Side-chain changes in a minibinder against a putative mercury resistance operon repressor

The target was a putative mercury resistance operon repressor from bacteria, possibly a single domain of the full protein. The binder was a helical miniprotein of 64 residues.

Target sequence: MKDLVDFRADILKALAQPTRLKIIDFLRGGERCVCEIFPAISEEQSNTSRHLSMMLSAGVLSRRKDGLKIYYAIKHPEILDVVDMVTLIVKQEISERHKLLKAV

Starting binder: SLLEQQKAKFRADVEAVRRGERPPEELDMVVAGALSTMMQLVKRGEITEEEVEEFERFAERVLS

A model of the two together, with the target as the first chain:
Amino acid sequence: MKDLVDFRADILKALAQPTRLKIIDFLRGGERCVCEIFPAISEEQSNTSRHLSMMLSAGVLSRRKDGLKIYYAIKHPEILDVVDMVTLIVKQEISERHKLLKAV
Amino acid sequence: SLLEQQKAKFRADVEAVRRGERPPEELDMVVAGALSTMMQLVKRGEITEEEVEEFERFAERVLS
């Protein structure tokens, strides 16, 4: 039986991939049709589809179908806060490296 | 024509899935890929918005 630490790890694993982070960034403005997602992500369509499926299964994305079109959206807006905090950490790491390179 | 080429490709892909020549889970990818291609063609001015609408009606008939 999974516990809370395992569920947290599953969410973080779903985010821990450059293509999946690009998909999150593309969806930041709201839901998008897969027909828009495919050209926005510079990957083969089968790879992008697999990433979308993994994120859906983990509960990071939600999916709906309307006629021919399949739409994905960020299921929990809090995911954006997590990604934004990672961005802040990255910026701090870059800033620290810049200071170290300037140190005498 | 580009429209007729895309219609023919779409029908062939859907029929291959329905005949069991391609996995059934590929159908959503076939539809999404075809719509993505049509969107790029209209963006490049190679087909019109009316032609995209015609393709969509055709695809619904094929999928029904």
């Amino acid at each position: 039986m999974k516990d809370l630490v395992d569920f947290r790890a599953d969410i973080l694993k779903a985010l821990a991939q450059p293509t999946r982070l690009k998909i999150i960034d593309f969806l930041r403005g709201g839901e998008r049709c897969v027909c828009e997602i495919f050209p926005a992500i510079s990957e083969e369509q089968s790879n992008t589809s697999r990433h979308l499926s993994m994120m859906l299964s983990a509960g990071v994305l939600s999916r709906r179908k309307d006629g021919l079109k399949i739409y994905y959206a960020i299921k929990h807006p809090e995911i954006l806060d997590v990604v934004d905090m990672v961005t802040l950490i990255v910026k701090q790491e870059i800033s620290e490296r810049h200071k170290l390179l300037k140190a005498v | 024509s580009l429209l007729e080429q895309q219609k023919a490709k779409f029908r062939a892909d859907v029929e291959a899935v329905r005949r069991g020549e391609r996995p059934p889970e590929e159908l959503d990818m076939v539809v999404a890929g075809a719509l993505s291609t049509m969107m790029q063609l209209v963006k490049r001015g190679e087909i019109t918005e009316e032609e995209v609408e015609e393709f969509e009606r055709f695809a619904e008939r094929v999928l029904s």

The site on the target combined a helical surface, including V34, C35, F38, Q45, S46, T48, S49 and S53, with strand residues R63, K69, I70 and Y72 and the loop residue L68. The starting binder met it mainly with its second helix, while its third helix reached the target's L68. All structures and outcomes described here were computed, so they are plausible predictions that no experiment has checked.

The first round made the change A32G in the binder's second helix, where alanine had rested against the target's V34. The variant scored far above the starting design and was carried forward. Glycine only grazed the target's V34 and C35, but contacts shifted elsewhere. Binder E25 reached target S53, binder E26 reached target S46, and binder D28 gained a hydrogen bond to target Y72. The salt bridge from D28 to target K65 was lost, as was the contact from binder S36 to target F38. Removing a methyl group probably let the helix settle into a better position.

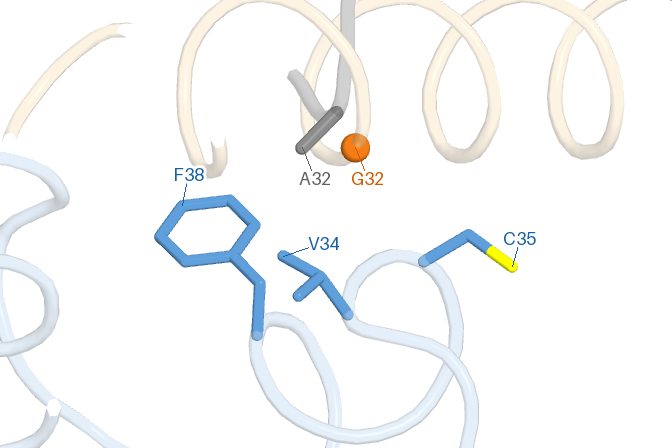
A32G beside target V34, C35 and F38, with the old side chain in gray, the new one in orange and target residues in blue. In every panel, a dashed line is a polar contact in that particular model; only those that persist from model to model count as bonds in the text.

The next round tried E25D, shortening the binder glutamate that lay against the target's S53. The result was far inferior by the score, and the model could no longer place the binder reliably. Both side chains carry a negative charge, so reach may have mattered, or aspartate may have suited the helix less well.

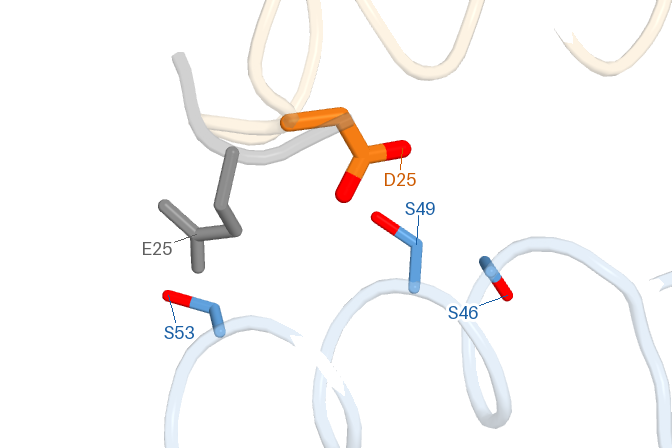
E25D with target S46, S49 and S53.

L35Q, E56M and A59L were then made together. All three original binder residues touched the target's L68, L35 from the second helix and the others from the third. This variant was predicted to bind much more weakly than the best design so far, and its position on the target was uncertain. A polar amide near leucine or crowding by the larger residue at 59 could have been responsible, but the changes were not separated.

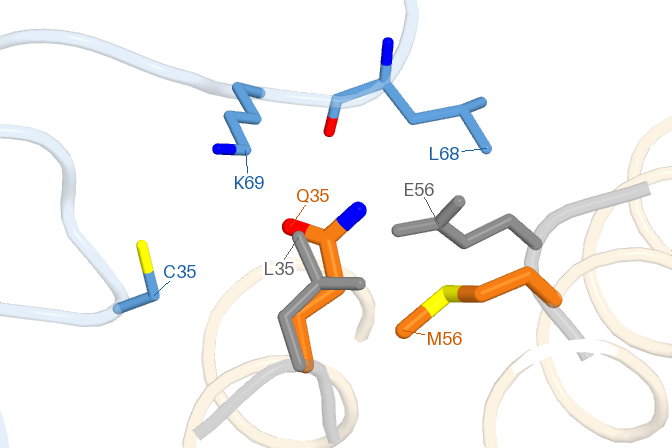
L35Q and E56M with target C35, L68 and K69.

R22I replaced an arginine in a binder loop that had no lasting contact with the target. The change was predicted to destabilize the complex greatly. Isoleucine made no lasting contact either, yet the interface rearranged. Binder E25 and E26 left the target's serines, and D28 lost its hydrogen bond to target Y72 while regaining the salt bridge to K65. Binder M29 now touched target Y72, and binder S36 returned to target F38. Much of this reversed the shift seen with A32G, suggesting that the loop influenced how the neighboring helix sat.

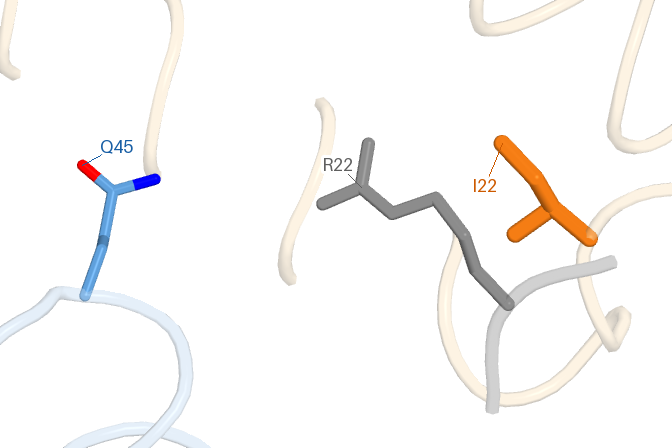
R22I with target Q45.

The following round made M29A. This methionine, in the binder's second helix, lay among the target's V34, F38, Q45 and T48. The variant scored far below the best design so far. Alanine kept only the contact with F38. A long, flexible, nonpolar side chain can mold itself to an uneven hollow, and a methyl group probably left most of that space empty.

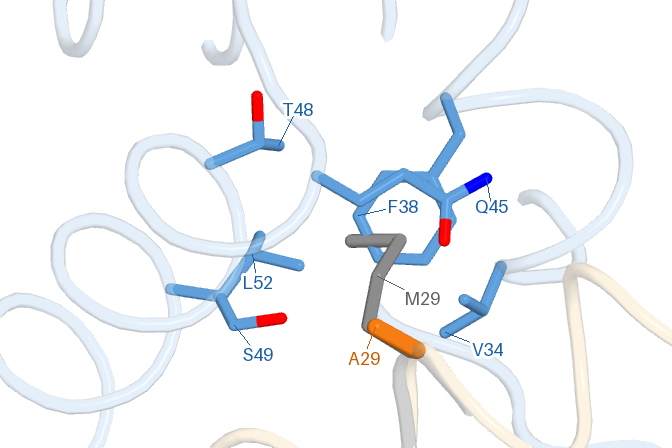
M29A with target V34, F38, Q45, T48, S49 and L52.

E26P, D28N and E60Q came next as a set. Binder E26 touched target S46 and S49, and binder E60 touched target L68. Binder D28 formed a salt bridge with target R63, lay against I70 and hydrogen-bonded to Y72. By the score the set was far inferior, and no dependable binding arrangement emerged. Asparagine cannot form the salt bridge, proline restricts the backbone, and three negative charges disappeared at once. Any of these might have contributed.

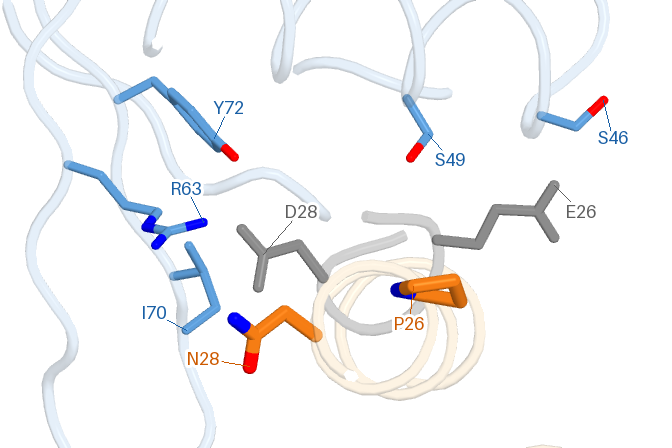
D28N and E26P with target S46, S49, R63, I70 and Y72.

L35V put a smaller side chain in place of the binder leucine that touched the target's L68. The variant scored about level with the best design so far and was not adopted. Valine lay against the target's C35 instead. One nonpolar contact seems to have made up for another.

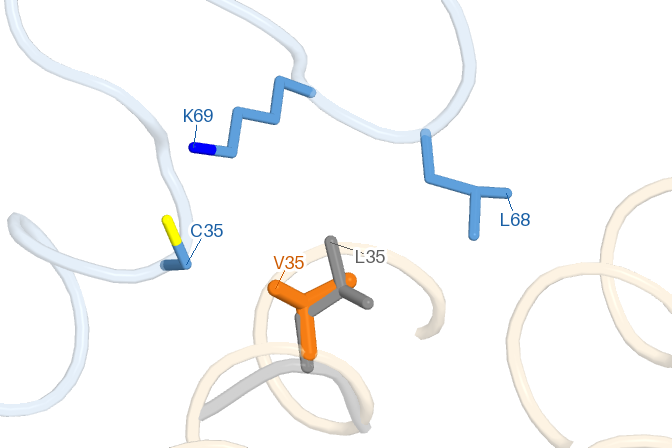
L35V with target C35, L68 and K69.

D28F exchanged the binder aspartate that engaged the target's R63, I70 and Y72 for an aromatic residue. Predicted binding was much weaker, and the model found no convincing placement. Phenylalanine offers neither a charge for arginine nor an oxygen for the tyrosine hydroxyl, and it needs more room. The asparagine tried earlier also lacked the charge, which fits a preference for a small acidic residue here.

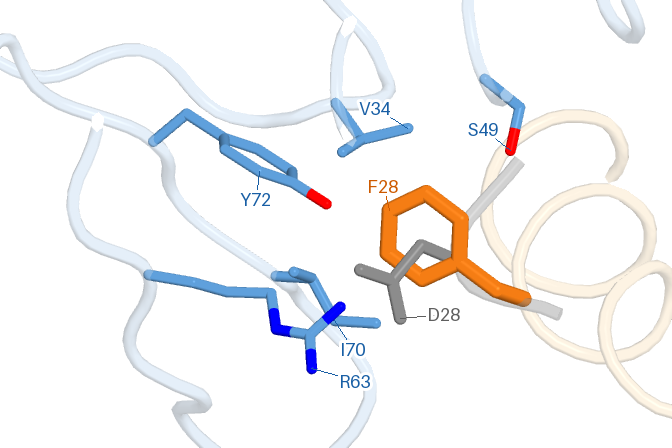
D28F with target V34, S49, R63, I70 and Y72.

The next change was V31T, at a binder valine that rested against the target's L68 and I70. It scored far below the best design so far, with no reliable model of the complex. Threonine has nearly the shape of valine but replaces a methyl group with a hydroxyl. The likely cost was therefore that of placing a polar group against two hydrocarbon side chains that could not hydrogen-bond to it.

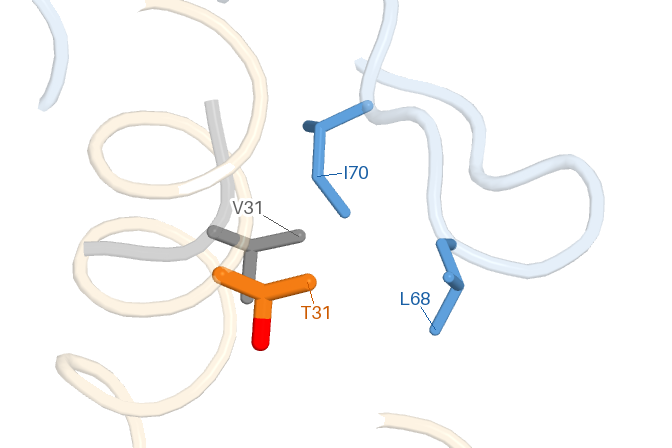
V31T with target L68 and I70.

One round combined R22G, E26K and A59F. Binder R22 had no persistent partner on the target, E26 touched the target's S46 and S49, and A59 touched its L68. The combination was predicted to destabilize the complex severely, and the binder's position became uncertain. A looser loop, a reversed charge and a bulky ring beside the target's leucine were all possible causes, and this round could not distinguish them.

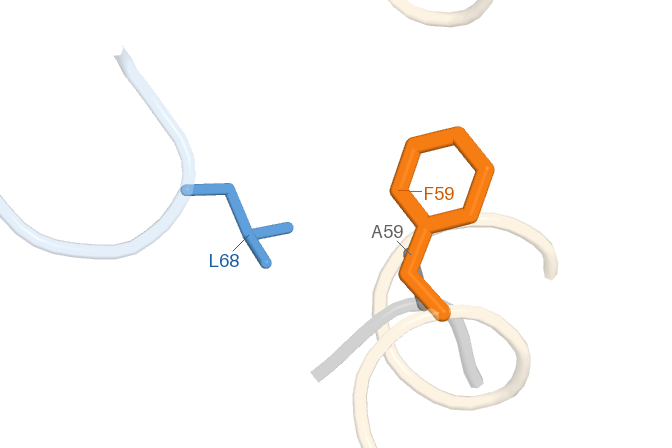
A59F with target L68.

L35M returned to the binder leucine next to the target's L68. This variant was far inferior by the score and could not be docked with confidence. Methionine is nonpolar, like the leucine and valine that were tolerated, so hydrophobicity alone was apparently not enough. The position may prefer a compact, branched side chain to a longer, flexible one such as methionine or the glutamine tried before.

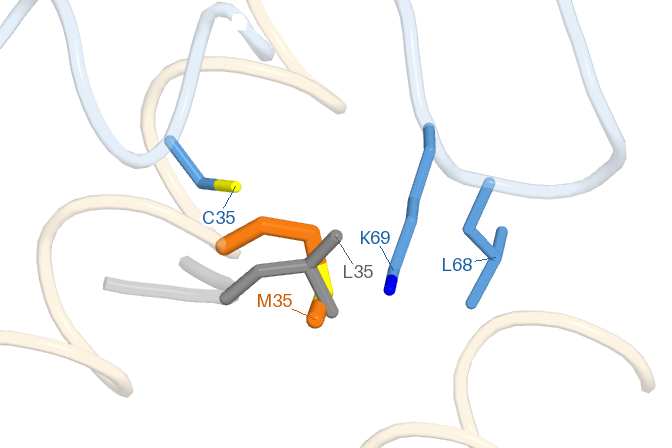
L35M with target C35, L68 and K69.

G32A, S36A and E56Y were tried together. Binder G32 made glancing contact with target V34 and C35, binder S36 lay against target C35, and binder E56 touched target L68. The variant was predicted to bind far more weakly, and its placement was unreliable. Restoring alanine at 32 undid the first round's change and probably contributed. The starting design had kept a defined interface with that alanine, however, so the other two changes may have added to the loss.

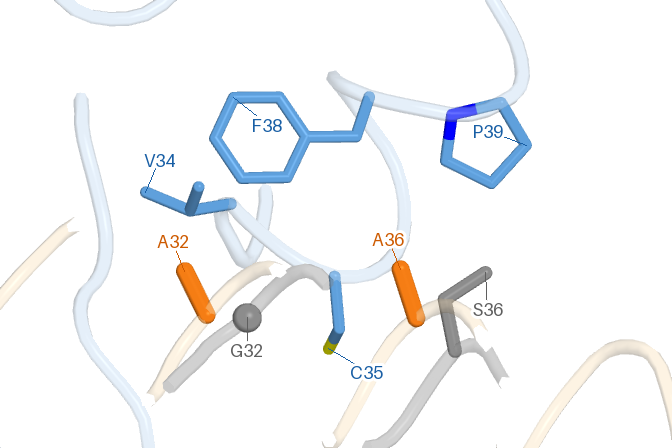
G32A and S36A with target V34, C35, F38 and P39.

Another set comprised R22S, D28F and G32V. It altered the binder's loop arginine, which stayed clear of the target, the aspartate that met target R63, I70 and Y72, and the glycine that skimmed target V34 and C35. It scored far below the best design so far and gave no trustworthy complex. D28F had done the same alone, so little could be learned about the other two, although valine would be expected to crowd a spot where glycine had outscored alanine.

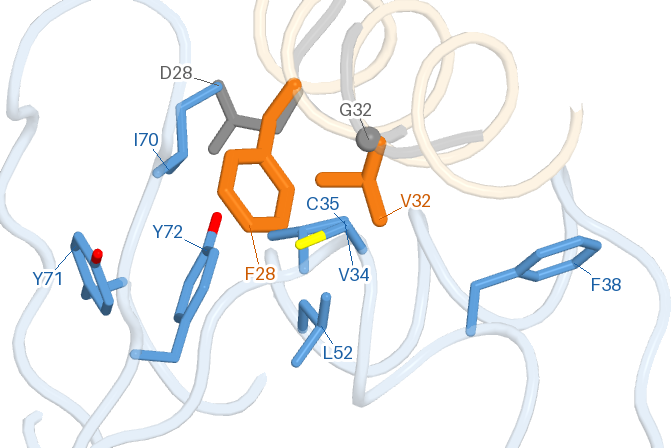
D28F and G32V, laid onto the earlier design's pose, with target V34, C35, F38, L52, I70, Y71 and Y72.

G33A added a methyl group to a glycine in the binder's second helix that only brushed the target's F38. The change was predicted to stabilize the complex, and the variant became the best design so far. Alanine sat against the target's F38 and Q45, and binder M39 regained a contact with target C35. The methyl group probably filled a small gap, and alanine also favors a helix more than glycine does. Adjacent binder positions 32 and 33 thus had opposite preferences, presumably because they faced different amounts of free space.

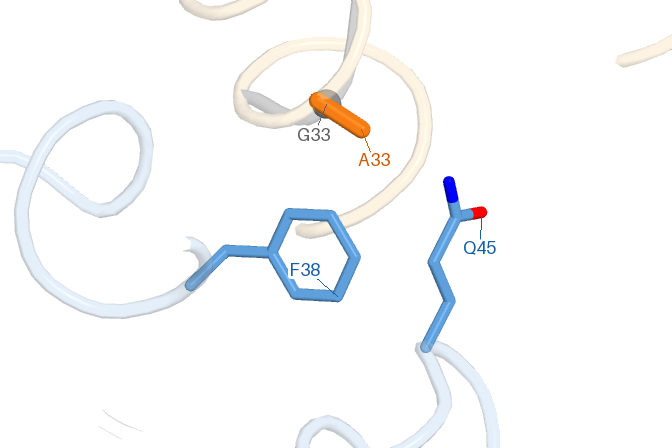
G33A with target F38 and Q45.

On this new background, V31I, T37A and E53R were made together. Binder V31 now touched only the target's L68, while binder T37 in the second helix and E53 in the third had no regular contact with the target. The variant was superior by the score, and all three changes were kept. Isoleucine reached both L68 and I70 of the target, whereas A37 and R53 remained away from the interface. A larger nonpolar residue at 31 plausibly suited the surface that had disfavored threonine. The other changes could have acted through helix stability or charge, so none could be credited alone.

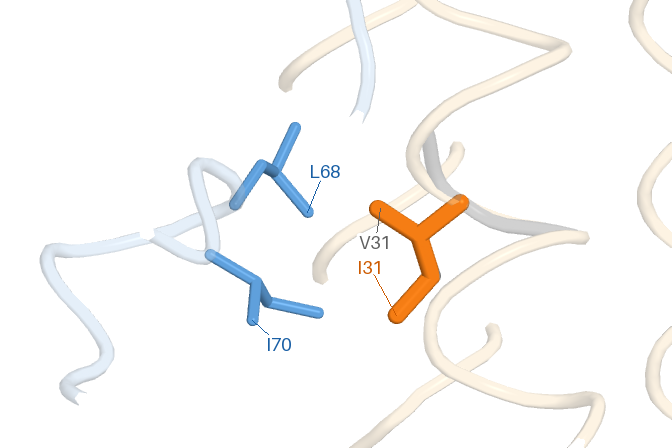
V31I with target L68 and I70.

V42H altered a valine in the binder's second helix that did not regularly meet the target. Predicted binding was essentially unchanged, and the change was not retained. Histidine also stayed off the target. Binder I31 lost its contact with target L68, but that difference was not reflected in the outcome.

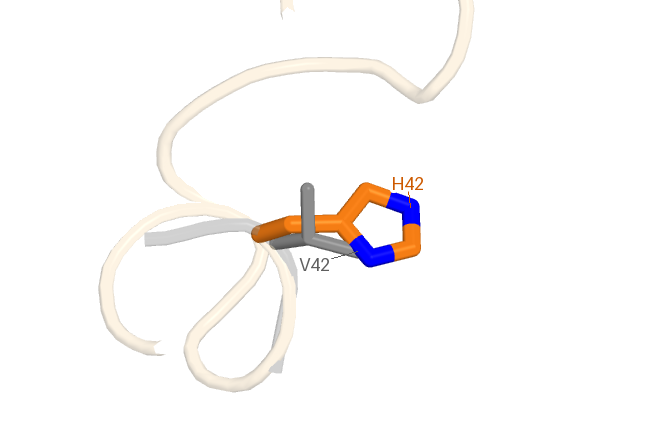
V42H, with no target residue close enough to be drawn.

V17I enlarged a valine in the binder's first helix, also without a lasting target contact. The variant was comparable by the score, and the best design so far stayed in place. Isoleucine found no partner on the target, and binder L35 lost a contact with target K69. A conservative change away from the interface apparently mattered little.

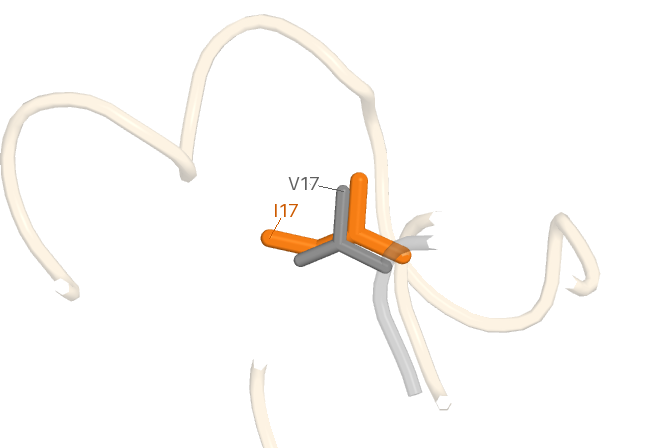
V17I, which had no target residue near enough to show.

The best design overall carried V31I, A32G, G33A, T37A and E53R. It scored far above the starting design, and its interface was predicted with confidence.

Final binder: SLLEQQKAKFRADVEAVRRGERPPEELDMVIGAALSAMMQLVKRGEITEEEVREFERFAERVLS

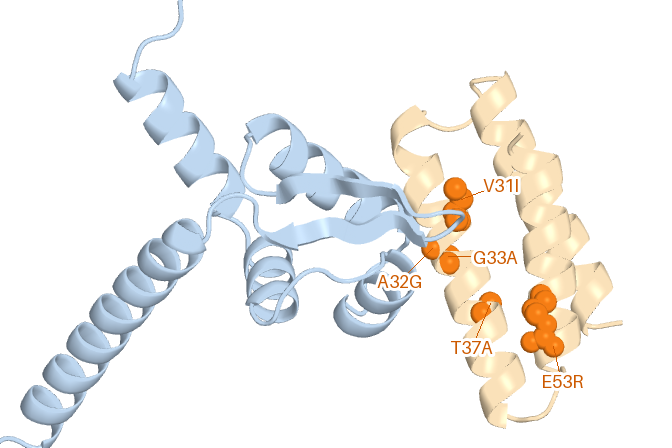
The final complex, with the target in pale blue, the binder in pale orange and side chains that differ from the start as orange spheres.

For this target, the predictions favored an interface carried by the binder's second helix. They favored an aspartate at 28 to meet target R63 and Y72, and a long nonpolar methionine at 29 among target V34, F38, Q45 and T48. Position 31 suited valine or isoleucine against target L68 and I70, and position 35 suited leucine or valine. Close to the target's helical surface, glycine was preferred at 32 and alanine at 33. Binder E25 and E26 met the target's serines, S36 and M39 met its C35, and E56, A59 and E60 lay against its L68, although of these only E25 was tested alone.

The predictions argued against shortening binder E25 or M29, placing an aromatic ring at 28, making 31 polar, adding a side chain at 32 or putting methionine at 35. They also favored keeping the binder's loop arginine, R22, which appeared to matter even without a contact of its own.